# Design review: a minibinder against a Cytophagales tetratricopeptide repeat protein

The target is a tetratricopeptide repeat protein from Cytophagales.

Target sequence: MKQDNKILDKLFAQLQIAPSTPRIEAILTQIQNIWLNTENVEMNTLVRLGTESLSKGDYTDAINVFTQVVDKNPSFAEGWNKRATAFYLRGNYKAAIDDIQQTLDLENRHFGALAGLATIYSEIGDEYGVLGTLEKLYHIHPFQPKLKDQIEELRSRLN

Starting binder sequence: MRRRRRPIRRLWADYLFMSLILAAMIARAYGKGDDDDPDDDPDDGAARFAAEAFRIFRALLRK

All structures and binding outcomes here are computed predictions, not laboratory measurements.

## The binder's two helices

The first variant, R9A+L60E, is predicted to bind far more loosely than the template, meaning the best design so far, here the starting sequence. In the template, binder R9 on helix 1 lies against target T119 and forms a salt bridge with target E123, while binder L60 on helix 2 rests on target Y88. The variant cannot be placed reliably on the target. Removing a charge pair and putting a carboxylate beside an aromatic ring are both plausible costs, and neither mutation is kept.

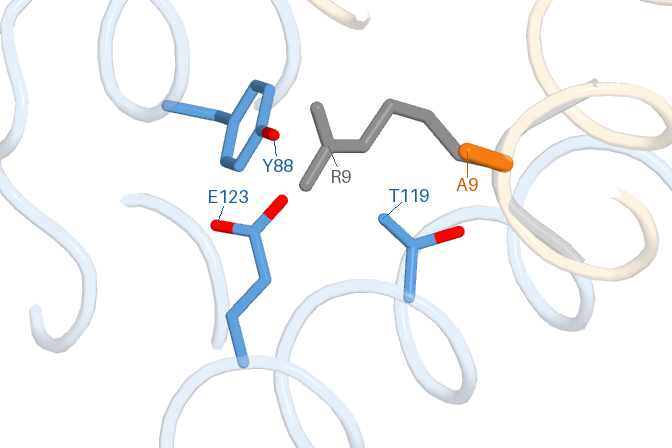
R9A near target Y88, T119 and E123, with the old side chain in gray, the new one in orange and target residues in blue. The close-ups each come from a single predicted structure, whose polar contacts are dashed; only those that persist from model to model count as bonds in the text.

The L20I+A27M form of the binder is modelled as gripping the target much less tightly. Binder L20 touches target T51 and K82, whereas isoleucine reaches only T51. Binder A27 sits against target N44 and R48, whereas methionine meets only R48. Branching near the backbone may fit poorly at position 20, or methionine may be too long for position 27. The template stays as it is.

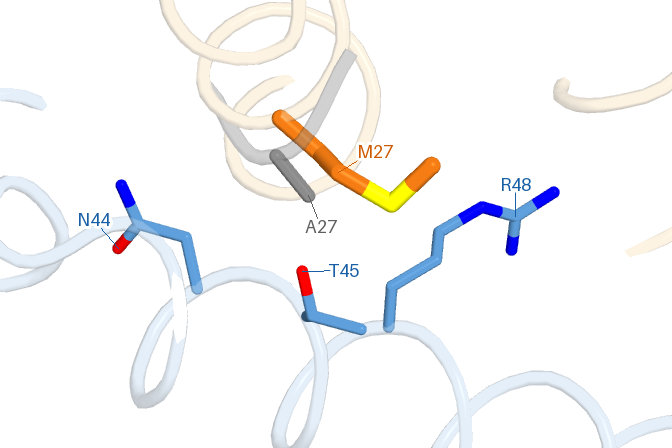
A27M beside target N44, T45 and R48.

Calculations indicate that W12P+Y15L strongly disfavors complex formation. Binder W12 covers target Y88, A115, G116 and T119, and binder Y15 covers target F111, G112 and A115 while hydrogen bonding to target Q144. Glycine and alanine leave shallow places on a helix where broad rings can lie. The variant, which has no dependable bound position and is dropped, removes both rings and adds a proline that probably distorts helix 1.

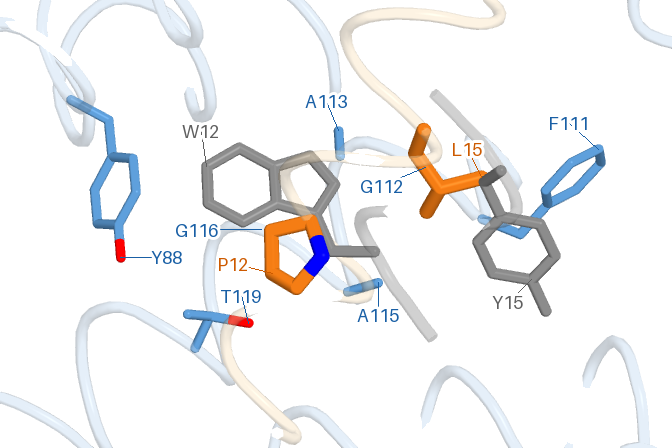
W12P+Y15L laid onto the template's pose, with target Y88, F111, G112, A115, G116 and T119.

## Helix 1, from position 8 to position 22

For I8L+L22V, the prediction is improved binding, and this variant becomes the template. Binder L8 keeps the isoleucine's contacts with target A118 and T119, reaches target L134, and adds a backbone hydrogen bond with T119. Binder V22 stays on target Q32 and L36 and trades T29 for N33. Elsewhere, binder Y15 gains a backbone hydrogen bond with target Q32 and binder I26 meets target N33, while binder L16 and Y30 ease away from target T85 and V41, respectively. Helix 1 seems to settle better, though neither mutation can be credited alone.

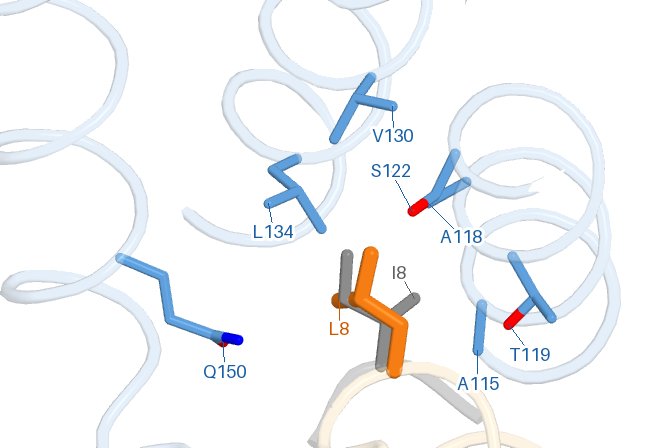
I8L among target A118, T119, V130 and L134.

The complex between the target and the Y15F+M18Q variant is expected to hold less tightly than the template's, so the pair is left out. Binder F15 keeps the ring's packing and adds target H141, but the hydrogen bonds with target Q144 and Q32 disappear. Binder Q18 lies on target L28 and Q32, as methionine does, and adds hydrogen bonds to target T29 and Q32. Other contacts lapse, including binder L11 with target Q144. The tyrosine hydroxyl may matter, or glutamine's new bonds may not repay the cost of shedding water.

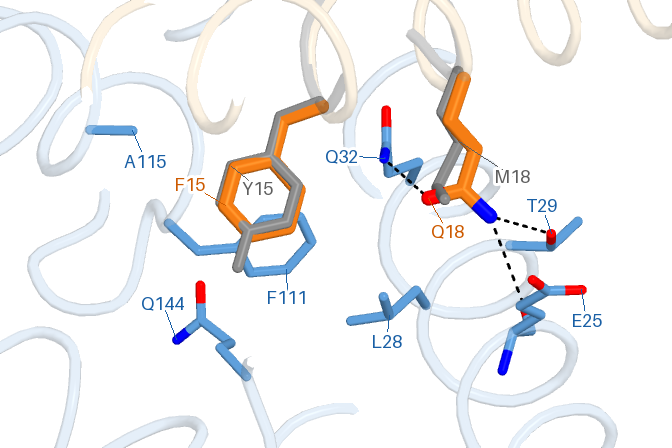
Y15F+M18Q with target L28, T29, Q32, F111, A115 and Q144.

With L8N+S19L applied, predicted binding is greatly reduced, and the template stands. No trustworthy arrangement emerges, so only the old contacts offer clues. Asparagine brings a polar amide to the place where binder L8 meets the nonpolar target A118 and L134. Leucine cannot make the hydrogen bonds of binder S19 to target E78 and K82. Either mismatch could explain the loss.

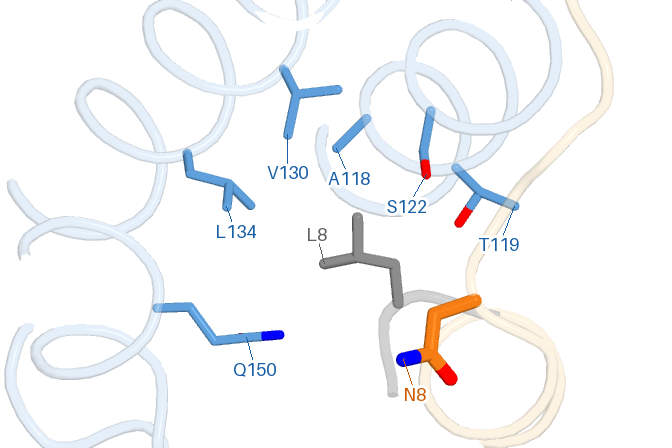
L8N overlaid on the template's pose, near target A118, T119, V130 and L134.

## Helix 2 and the far end of helix 1

Variant D34E+E52L is computed to be a looser binder than the template and is set aside. Binder position 34 has no lasting target contact with either side chain. Binder E52 forms a salt bridge with target R48 and touches target S55, but lies near the like charge of the target's own E52. Leucine removes both attraction and repulsion, resting against target E52 and S55. A hydrocarbon side chain may be poorly suited to this polar patch.

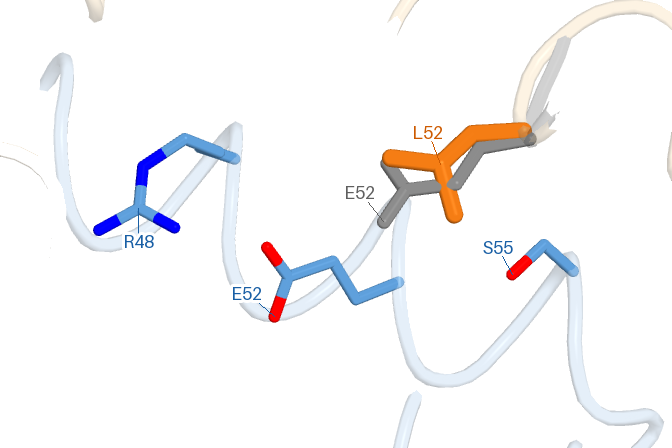
Binder E52L facing target R48, E52 and S55.

The Y30R+L60E form is predicted to grip the target far less tightly and is not adopted. Binder R30 exchanges the tyrosine's packing on target E39 for a hydrogen bond to target N37. Binder E60 gives up target Y88 and only grazes target Y59 and L89. Between these sites, binder L20 loses target K82 and binder F49 loses target R48. As in the first variant, L60E accompanies a sharp fall, suggesting a preference for a nonpolar residue there, although it comes with another mutation each time.

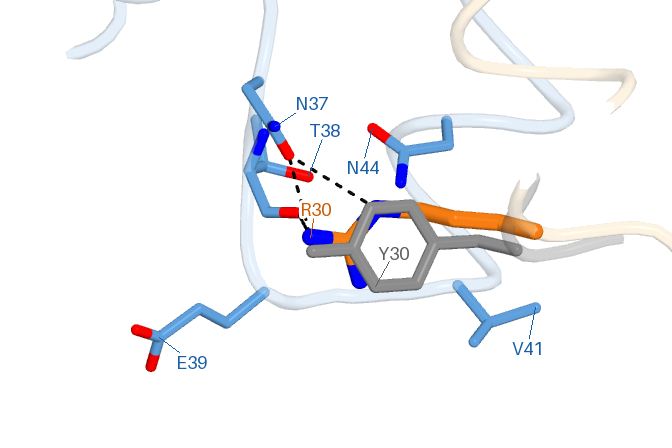
Y30R beside target N37, E39, V41 and N44.

## The N-terminal loop and the face of helix 1

Calculations indicate that W12F+R55A weighs heavily against complex formation, leaving the template unchanged. The binder finds no well-defined placement. Phenylalanine remains aromatic but may be too small to span the surface from target Y88 to T119 as binder W12 does. Alanine also removes the side chain through which binder R55 hydrogen bonds to the backbone of target S55, so the cause is ambiguous.

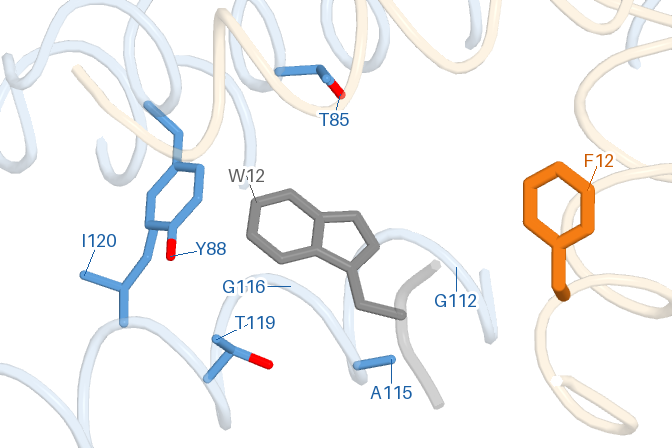
W12F laid onto the template's pose, against target Y88, A115, G116 and T119.

For R5L+L8H, the computed verdict is much weaker binding, and neither mutation is retained. Binder R5, in the loop, is near the like charge of target K146, so replacing it might seem helpful, yet the variant has no reliable docked position. Histidine, like asparagine earlier, puts polar atoms where binder L8 meets target A118 and L134. That is the likelier cause, though it is not isolated.

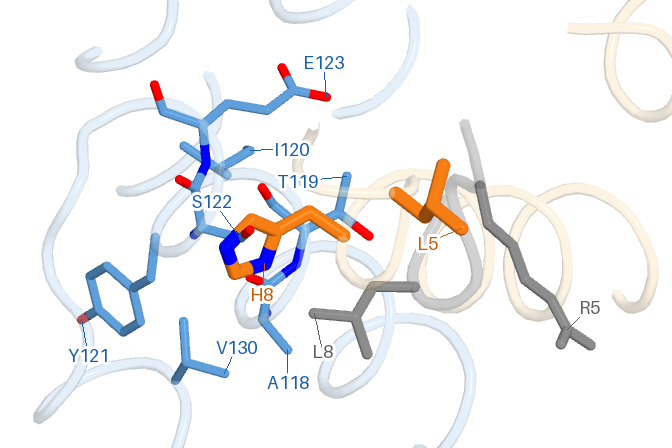
R5L+L8H superimposed on the template's pose, with target A118, T119, S122, E123 and V130.

The complex with the W12M+E52M variant is expected to be far less tight than with the template, which remains in place. Its geometry is too uncertain to read new contacts. Methionine is hydrophobic but lacks the flat face that binder W12 lays across target A115 and G116. At binder position 52, it also removes a polar group beside target R48 and S55.

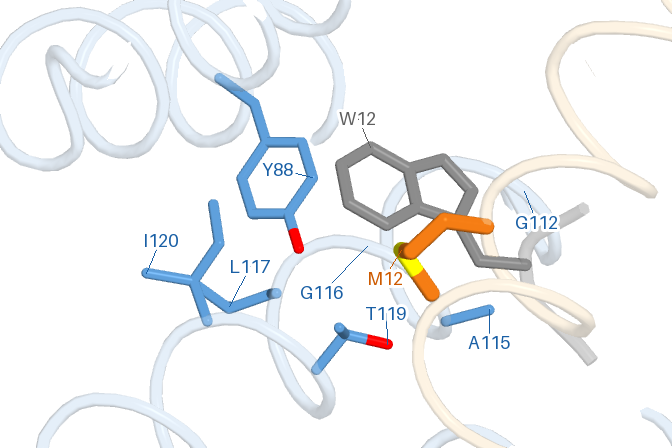
W12M overlaid on the template's pose, near target Y88, A115, G116 and T119.

With R5I+L16F applied, predicted binding is roughly maintained. Binder I5 escapes the repulsion from target K146 and touches target S122 and E123. Where binder L16 only brushes target T85, phenylalanine engages target L54, K82 and T85. Further packing appears elsewhere, including binder W12 and L60 on target T85, although binder L20 loses target K82. The contacts do not explain why this broader interface brings no gain, and the template is kept.

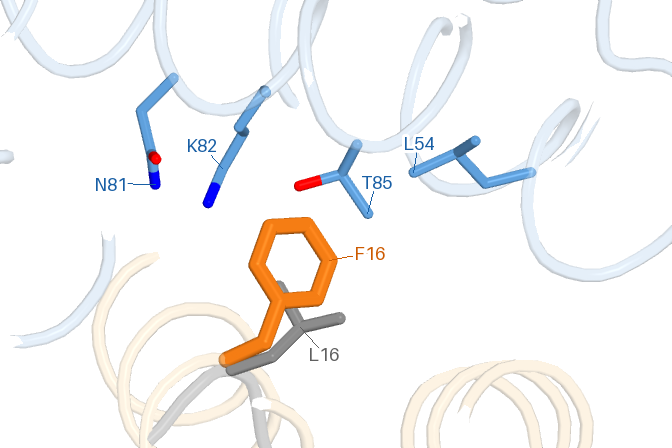
L16F among target L54, N81, K82 and T85.

Variant W12F+M18Q is predicted to be a far looser binder than the template and is discarded. No credible complex shows what becomes of binder W12's contacts around target G116, or binder M18's with target L28 and Q32. M18Q earlier allowed a defined placement, whereas W12F again comes with its loss, which points to the smaller ring as the likelier cause.

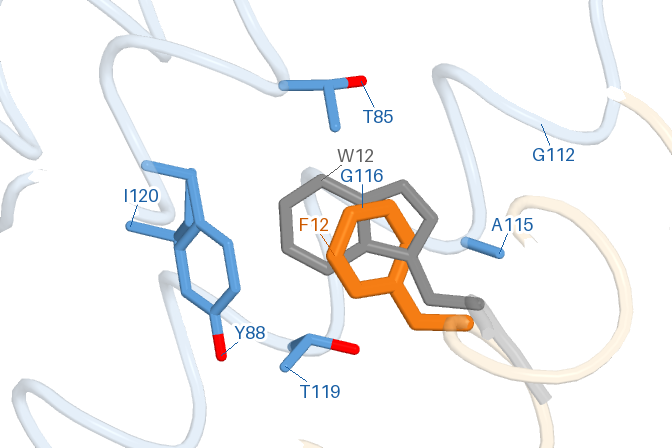
W12F near target T85, Y88, A115, G116 and T119.

The R5W+A23W form is modelled as gripping the target about as tightly as the template and is not carried forward. Binder W5 meets target S122, and binder W23 adds target V47 and R48 to the alanine's contact with target L36. Binder V22 gains target T29, but binder L8, L20 and A27 lose their packing on target T119, K82 and R48, respectively. Both mutated positions appear to accept bulk, perhaps with gains and losses cancelling.

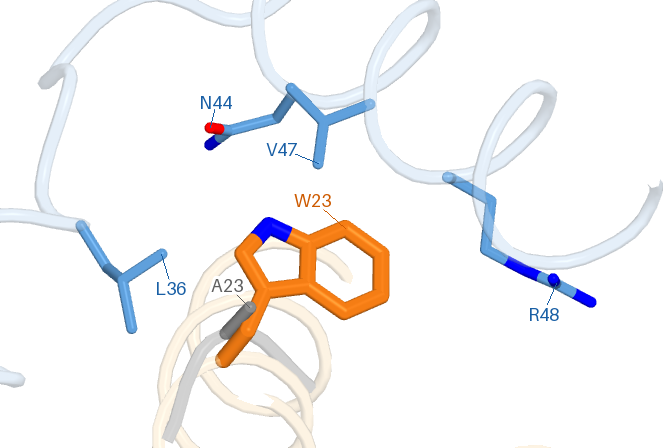
A23W beside target L36, N44, V47 and R48.

## The patches around target S55 and Q32

Calculations indicate that E52D+I56V favors complex formation, and this variant becomes the template. On helix 2, binder D52 gives up the salt bridge with target R48 but hydrogen bonds to target S55, and it touches target E52 without the earlier close approach of like charges. Binder V56 stays on target L54 and S55 and releases T51, which binder F49 now meets, while binder A27 loses target R48. The shorter side chains may ease repulsion and let helix 2 seat better, but their contributions cannot be separated.

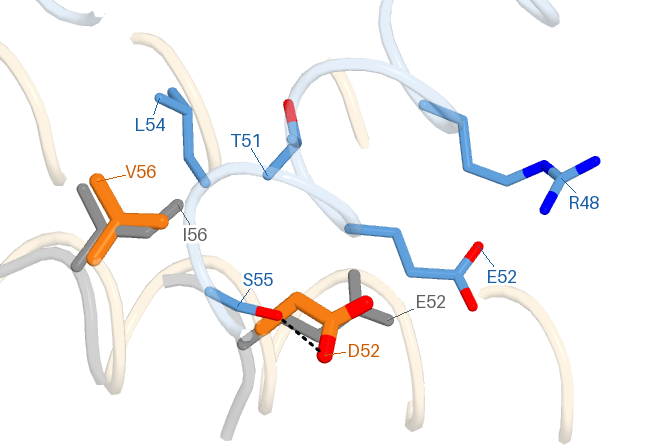
Binder E52D+I56V facing target R48, T51, E52, L54 and S55.

For M18Q+V56I, the prediction is weakened binding, so the template is retained. Binder Q18 again keeps methionine's packing on target L28 and Q32 and adds hydrogen bonds to target T29 and Q32. Restoring isoleucine at binder position 56 regains target T51, and binder F49 loses it. The larger side chain may crowd out F49, or glutamine may be costly to bury beside target L28.

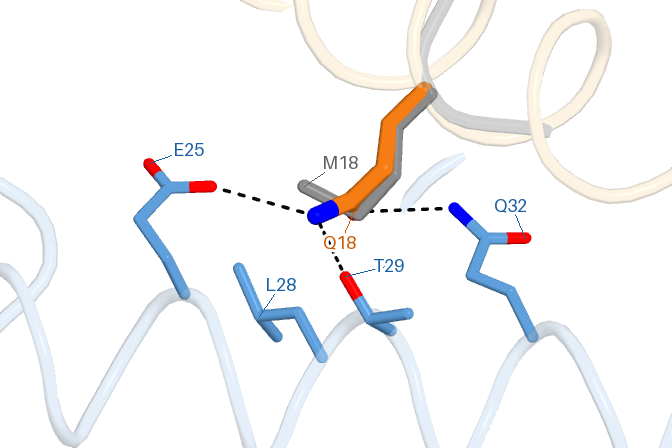
M18Q near target E25, L28, T29 and Q32.

## The whole interface

The best design overall carries I8L+L22V+E52D+I56V. It is predicted to bind more tightly than the starting binder, and its interface is modelled with confidence.

Final binder sequence: MRRRRRPLRRLWADYLFMSLIVAAMIARAYGKGDDDDPDDDPDDGAARFAADAFRVFRALLRK

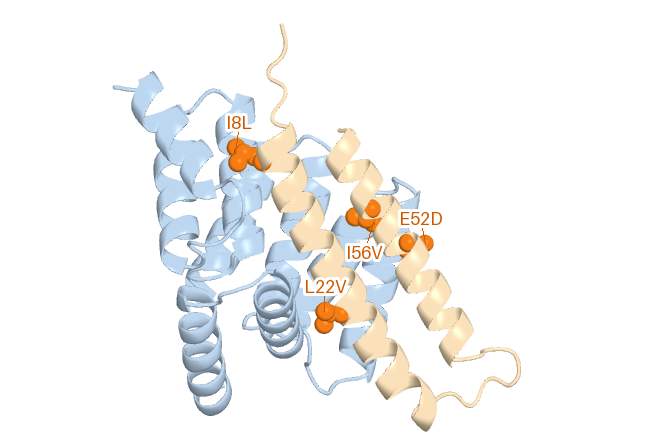
The final complex, with the target in pale blue, the binder in pale orange and the side chains that differ from the start as orange spheres.

The predictions favor a helix 1 that lays large aromatics over the target's small residues: W12 on target A115 and G116, and Y15 on target G112, with a hydrogen bond to target Q144. Around them, they favor nonpolar binder residues, with leucine at 8 and 20 and valine at 22. The preferred designs also keep binder R9 paired with target E123 and binder S19 bonded to target E78 and K82. On helix 2, they have a short polar aspartate at 52, a compact valine at 56, and leucine at 60 against target Y88. Binder positions 5, 16 and 23 tolerate large hydrophobic residues without a predicted gain.

Because the mutations come in pairs, each single-position preference is an inference. The predictions argue most consistently against shrinking binder W12, placing polar residues at 8 or putting glutamate at 60, and more tentatively against nonpolar residues at 52, glutamine at 18 and losing the hydroxyl of Y15.